# Minibinder designs against clitocypin

The target was clitocypin, from *Clitocybe nebularis*.

Target sequence: LEDGIYRLRAVTTHNPDPGVGGEYATVEGARRPVKAEPNTPPFFEQQIWQVTRNADGQYTIKYQGLNTPFEYGFSYDELEPNAPVIAGDPKEYILQLVPSTADVYIIRAPIQRIGVDVEEGGQQNTLTYKFFPVDGSGGDRPAWRFTREE

Starting binder: QEYNYETLTLEEYKEIFYKARRFVLKEKANGPVSEDSPEKQEYLRLKQFFDEFNASPDWERVKNQQ

Predicted structure:
């Protein structure tokens, strides 16, 4: 993935191009959970992310709004299943390209069995870490379309 | 140009955002612009309109245009 500014749309590996609409990774505020919200007012300016690859090939995903005094990015207090993705000190992630797509990635923590999903229970529409079984179930996985903004 | 948030379209909303963003990026790259400059005054006007629109109930109407 080329370094740049992106919007991140929630999709799945089995439906990577669901058409018009969708929900996008949205910052709510410093150290608060990242949300999945429509690409419309009032969320639109809160959905711009600088994606940068480090020397080890892992990525940071940092918020790039008009008026951010701090460098917030995808982060966590503790990396465990069902914990929220928060807007905090940027952590590094593995971006795994979904086969047969040009721009859809699974976002994985450096521990390969944990990835970024959208919570449907509890605190709804929060980006949440989930365990991805290794046993080859081959099921539908949460994924993200990275659309170049600038 | 004057925008009316009661009649604003989604396309106009995005236009305002990108105009404001282009100024911010230009200032970051080239350093601060004088408060008296036409470019800075236009940015401040667009930002004020944008902030007032997002605080008003009209954003729901624009949201539903998509």
């Amino acid at each position: 993935l080329e370094d740049g500014i992106y919007r991140l749309r929630a999709v799945t590996t089995h439906n990577p191009d669901p058409g018009v609409g969708g929900e996008y990774a949205t910052v709510e505020g410093a150290r608060r959970p990242v949300k999945a919200e429509p690409n419309t007012p009032p969320f639109f300016e809160q959905q711009i992310w600088q994606v940068t690859r480090n020397a080890d090939g892992q990525y940071t995903i940092k918020y790039q709004g008009l008026n951010t005094p701090f460098e917030y990015g995808f982060s966590y207090d503790e990396l465990e299943p069902n914990a929220p993705v928060i807007a905090g000190d940027p952590k590094e992630y593995i971006l795994q390209l979904v086969p047969s797509t040009a721009d859809v990635y699974i976002i994985r923590a450096p521990i390969q069995r944990i990835g970024v999903d959208v919570e449907e229970g509890g605190q709804q529409n929060t980006l949440t870490y989930k365990f991805f079984p290794v046993d080859g179930s081959g099921g539908d996985r949460p994924a993200w379309r990275f659309t170049r903004e600038e | 140009q004057e925008y009316n948030y009661e009649t604003l379209t989604l396309e106009e909303y995005k236009e305002i955002f990108y105009k404001a963003r282009r100024f911010v990026l230009k200032e970051k790259a080239n350093g601060p612009v004088s408060e008296d400059s036409p470019e800075k005054q236009e940015y401040l006007r667009l930002k004020q309109f944008f902030d007032e629109f997002n605080a008003s109930p009209d954003w729901e109407r624009v949201k539903n245009q998509q």

All structures and effects on binding described here were computed, not measured.

## Y13I, K14L, F17M and L25Y

The starting binder was the first reference, to be replaced only by a design predicted to do better. Its Y13, K14 and F17, on helix 1, all lay against target F44, while L25 grazed target E150. With these four substitutions, the design came out behind in the prediction. It could not be placed reliably on the target, so contacts offered no explanation.

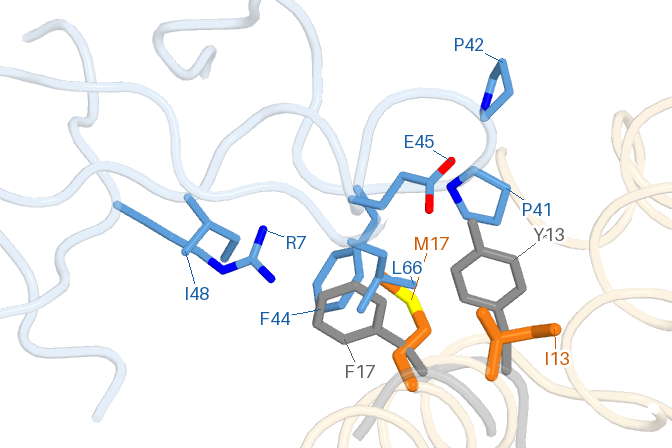
F17M and Y13I overlaid on the reference pose near target P41, F44 and E45, with old side chains gray, new ones orange and target residues blue. The close-ups each come from a single predicted structure, whose polar contacts are dashed; some don't hold up in repeat predictions, and the text doesn't count them.

## F17W, L25Y, F50W and F53R

Binder F17 covered target F44, E45, I48 and L66, and L25 lay at the edge near E150. On helix 2, F50 met target E45 and F53 met P41. The combination was predicted to weaken binding. Its pose was uncertain, and although two tryptophans may have crowded the site, no single substitution could be blamed.

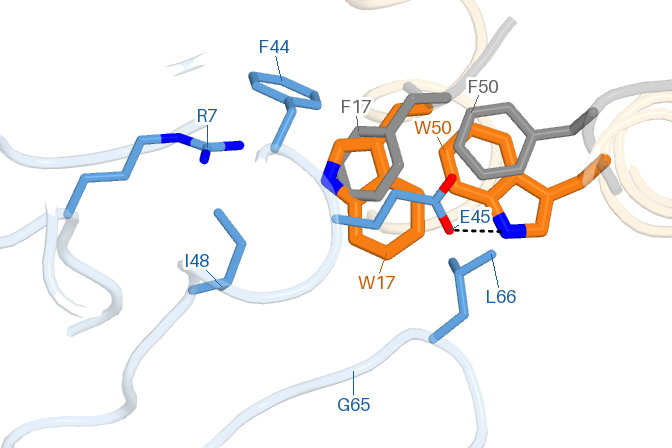
F17W and F50W near target F44, E45, I48 and L66.

## R21L

R21, on binder helix 1, only brushed target I5, I48, Q64, L66 and E150. Leucine was predicted to strengthen binding, and this design became the reference. L21 settled against target L66, and binder L25 gained packing on target I5 and Q64. A compact nonpolar side chain probably suited this largely hydrophobic patch better than a long, charged one.

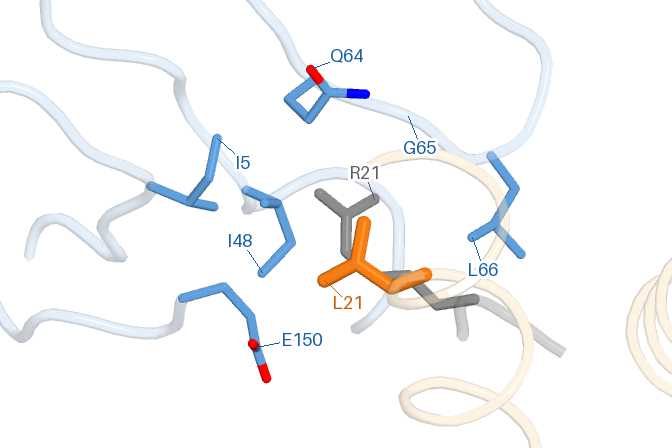
R21L near target I5, I48, Q64 and L66.

## F17Y

This substitution added a hydroxyl to the binder ring lying on target F44, E45, I48 and L66. The design was less likely to bind, by the model. Y17 kept the same partners, but binder K47 lost contact with target N67. The extra bulk or polarity may have been hard to accommodate.

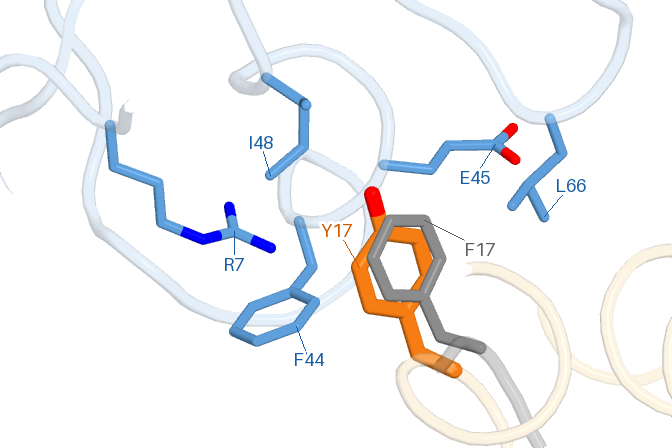
F17Y near target F44, E45, I48 and L66.

## F17V, Y43F, F50Y and D58N

Binder F17 and F50 shared target E45 and L66, Y43 on helix 2 hydrogen-bonded to the L66 backbone, and D58 on helix 3 had no lasting contact. The design came out ahead in the prediction and became the reference.

V17 retained target F44 and E45, while binder L21 shifted from target L66 to I48. Y50 kept its partners, and F43 gave up the hydrogen bond. The smaller valine may have let helix 1 seat better, though its contribution was not isolated.

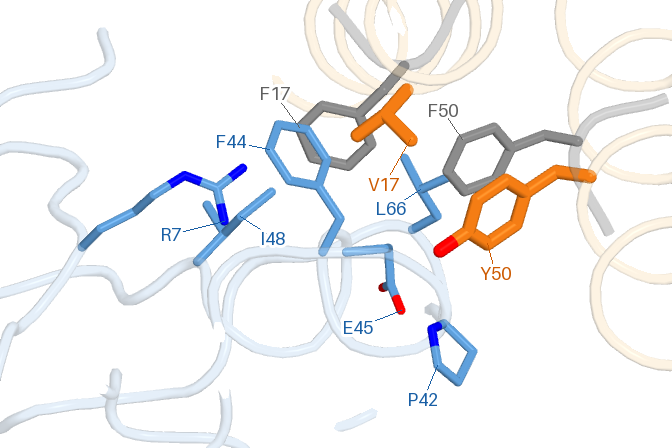
F17V and F50Y near target F44, E45, I48 and L66.

## Y18R

Y18, on binder helix 1, hydrogen-bonded to target R7 and E149 and rested against F44 and E149. Arginine was predicted to be harmful. R18 formed a salt bridge with target E149, and binder R22 formed one with E150. These charge pairs apparently did not repay the loss of the ring's packing and hydrogen bonds.

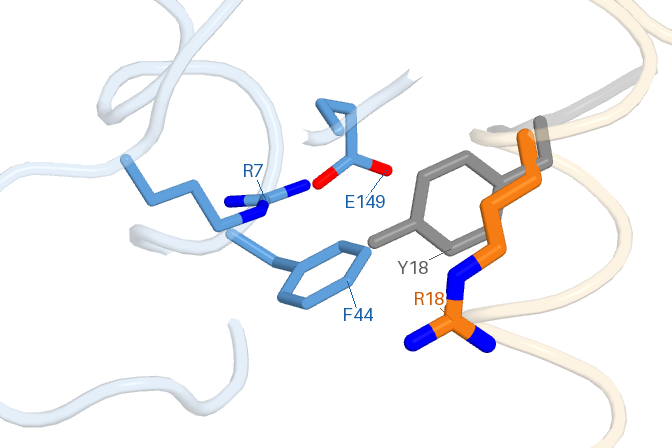
Y18R near target R7, F44 and E149.

## E52D

E52, on binder helix 2, had no persistent contact with the target. Shortening it was predicted to be harmless but no help, so the reference stayed. D52 also made no lasting contact and kept the same charge, which probably explained the neutral result.

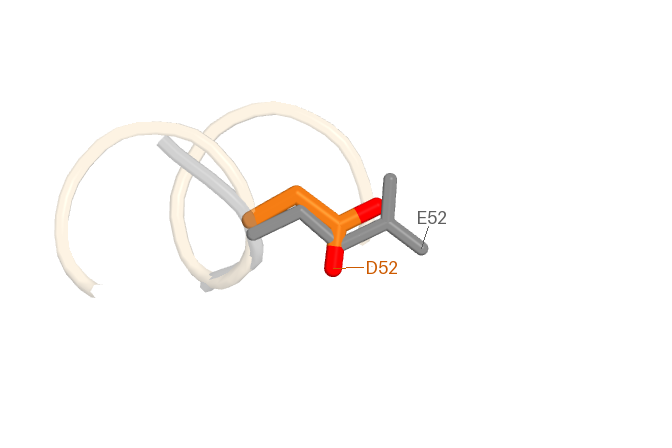
E52D, with no target residue close enough to be drawn.

## Y18D, W59L, V62M and Q66S

Binder Y18 engaged target R7, F44 and E149. On helix 3, W59 covered target P41 and P42 and V62 met P41, while the terminal Q66 skimmed T40. This design was expected to be a much weaker binder.

D18 put a negative charge beside target E149. L59 hardly reached the prolines, M62 kept P41, and S66 had no stable partner. Charge repulsion and the loss of aromatic packing on proline were both plausible causes.

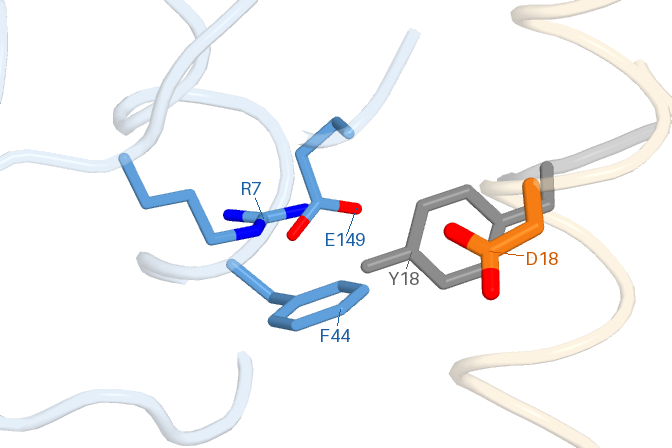
Y18D near target R7, F44 and E149.

## Y50E

Binder Y50 lay across target E45 and L66. Glutamate here was predicted to weaken binding. The ring's packing disappeared, and binder E50 and D51 both sat near the like-charged target E45. Repulsion and lost packing likely outweighed a new salt bridge from binder K47 to E45.

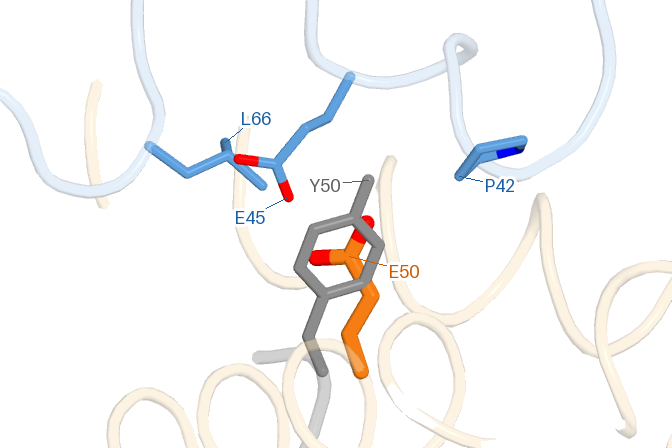
Y50E near target P42, E45 and L66.

## V17F, Y18R, Y50F and K63E

Binder V17 and Y18 shared target F44, Y50 covered E45 and L66, and K63 lightly touched T40 and P41. The design fell far behind in the prediction.

F17 again reached target I48 and L66, and binder L21 moved off I48. R18 paired with target E149, F50 barely reached E45, and E63 met T40. Renewed bulk at position 17 may have disturbed neighboring packing, but the four effects could not be separated.

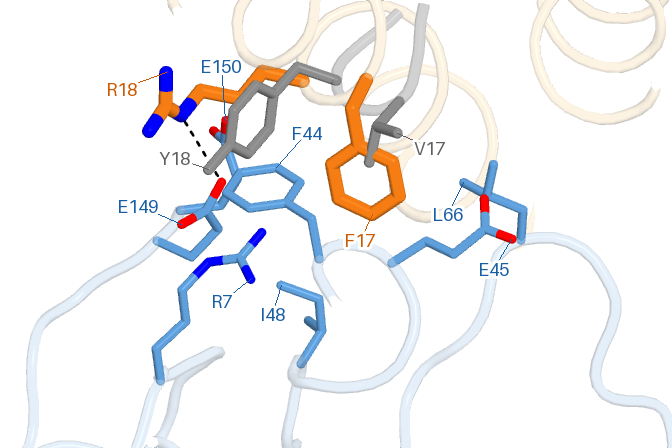
V17F and Y18R near target F44, I48, L66 and E149.

## Y5M, Y18R, D51Q and F53L

Of these binder residues, only Y18 had steady partners, target R7, F44 and E149. Y5 sat in a loop, and D51 and F53 on helix 2. The design was more likely to bind, by the model, and became the reference.

R18 formed its salt bridge with target E149, L53 lay against P41, Q51 grazed N67, and M5 had no lasting contact. Binder Y13 gained packing on target T40 and a hydrogen bond to E45. Because Y18R alone had been unfavorable, the gain probably depended on its companions, perhaps through better proline packing or less negative charge near E45.

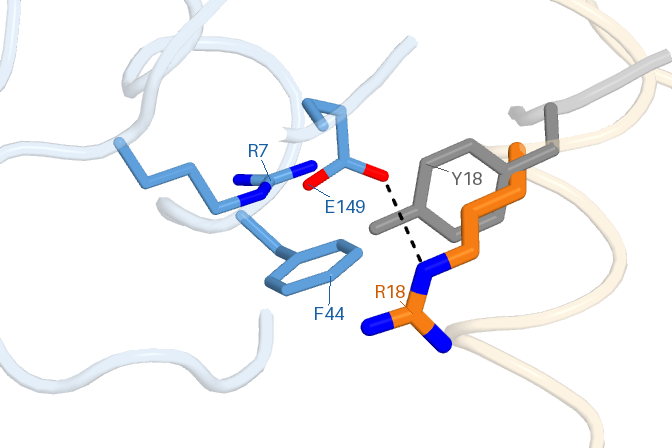
Y18R beside target R7, F44 and E149.

## L10W, A20L, K63T and Q66N

Binder L10, K63 and Q66 all met target T40, with Q66 also hydrogen-bonding to N39, while A20 just reached L66. Together the substitutions were predicted to be very harmful.

W10 spread over target N39, T40, P41 and F44, L20 met L66, and T63 touched T40 and P41. However, N66 lost its hold, and binder Y13 lost its hydrogen bond to target E45. The added bulk may have displaced interactions worth more than those it created.

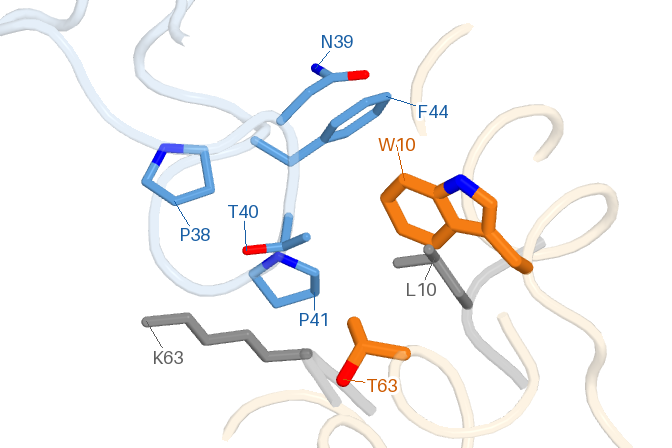
L10W and K63T near target N39, T40, P41 and F44.

## V17M

Binder V17 sat against target F44 and E45. Methionine was predicted to weaken binding greatly. M17 extended to target I48 and L66, but binder Y13 lost both its packing on T40 and its hydrogen bond to E45. The longer side chain probably shifted helix 1, consistent with the earlier results for large residues here.

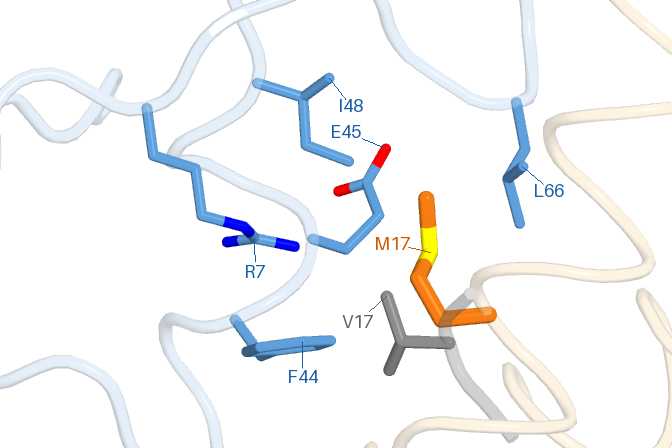
V17M near target F44, E45, I48 and L66.

## V17G, L21F, R22N and N54Y

Binder V17 met target F44 and E45, L21 met I48, L66 and E149, and R22 brushed E150. N54, on helix 2, touched target P42 and hydrogen-bonded to E45. By the model, this design was far less likely to bind. No dependable pose emerged. Glycine may have destabilized the helix and left a gap, or the new rings may not have fitted.

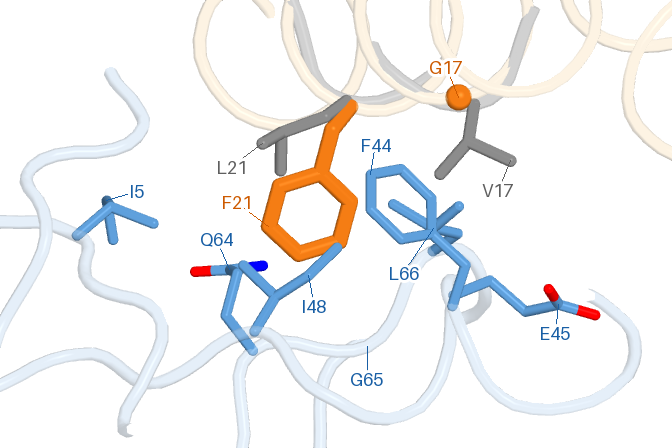
L21F and V17G overlaid on the reference pose near target F44, E45, I48 and L66.

## Y13L, R18H, L21Y and Q66S

Binder Y13 lay on target T40, P41 and F44 and hydrogen-bonded to E45. R18 paired with target E149, L21 covered I48 and L66, and Q66 held N39 and T40. The prediction put this design far behind the reference. Its placement was unresolved, so the loss of these polar links remained only a possible cause.

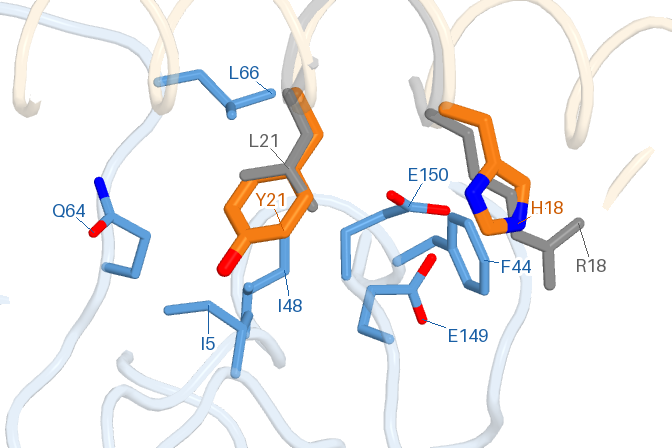
L21Y and R18H overlaid on the reference pose near target I48, L66 and E149.

## Y13Q, K14F, L25Q and K28Y

Along binder helix 1, Y13 and K14 shared target F44, L25 met I5 and Q64, and K28 hydrogen-bonded to Q64. The result was expected to be a far weaker binder. The model found no trustworthy pose, perhaps because contacts at both ends of the helix had been altered together.

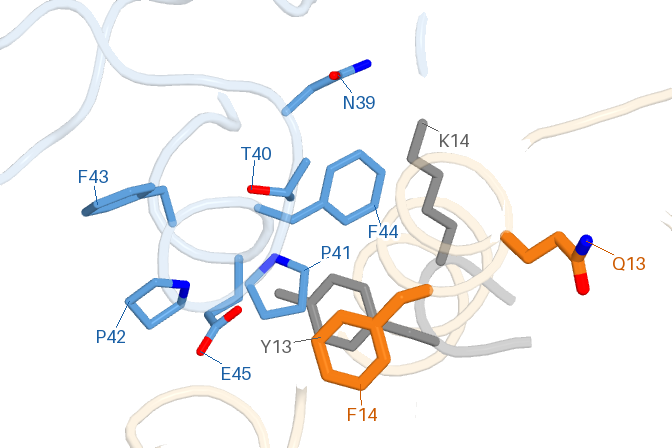
Y13Q and K14F overlaid on the reference pose near target N39, P41, F44 and E45.

## Y13T, L21M, W59V and Q66H

Binder Y13 and W59 both lay against target P41, L21 touched I48, L66 and E149, and Q66 engaged N39 and T40. These substitutions were predicted to weaken binding sharply. The new contacts were uncertain, though removing two aromatic rings from the target's proline-containing loop was a plausible cause.

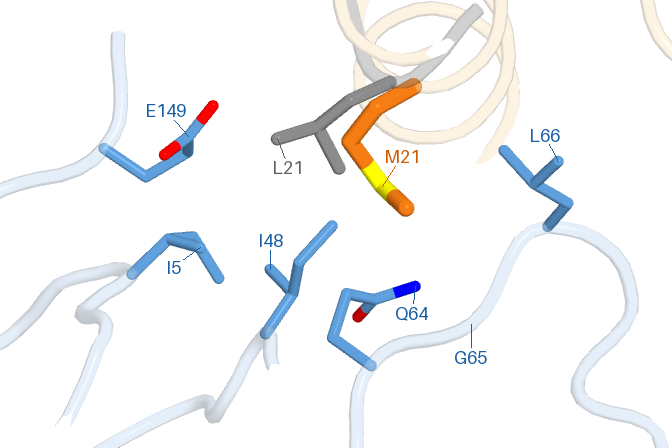
L21M near target I48, L66 and E149.

## The final design and what the predictions favor

The best design came from the Y5M, Y18R, D51Q and F53L step, and also carried R21L, F17V, Y43F, F50Y and D58N. It had a confidently modelled interface and was expected to be a much stronger binder than the start.

Final binder: QEYNMETLTLEEYKEIVRKALRFVLKEKANGPVSEDSPEKQEFLRLKQFYQELNASPNWERVKNQQ

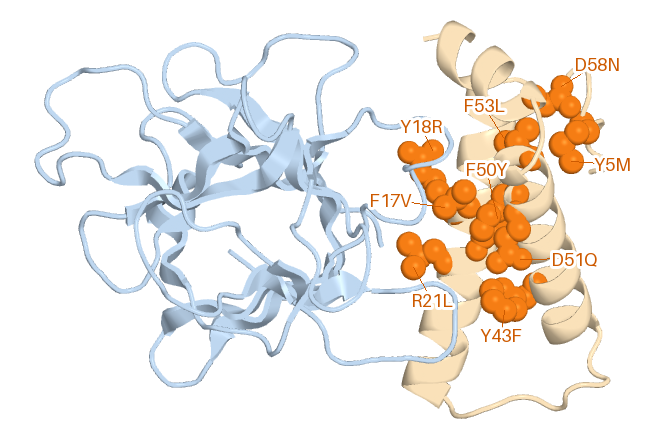
The whole final complex, with the target pale blue, the binder pale orange and side chains that differ from the start as orange spheres.

The predictions favor a binder that covers the target loop from N39 to E45. Binder Y13 and W59 supplied aromatic packing on its prolines, supported by L53 and V62, while Y13 and N54 hydrogen-bonded to target E45 and Q66 to N39. Every design that replaced Y13 or W59 did worse, although each carried other substitutions too.

Beside that loop, the predictions favor compact nonpolar side chains: valine at binder position 17 against target F44, and leucines at 21 and 25 against target I48, L66 and I5. Tyrosine at binder position 50 suited target E45 and L66. At binder position 18, tyrosine beat arginine in the only direct comparison, so the final salt bridge should not be assumed to be an improvement.

The predictions argue against bulk at binder position 17 and against acidic residues facing target E45 or, less certainly, E149. They also disfavor extra packing that costs binder Y13 its hydrogen bond to target E45.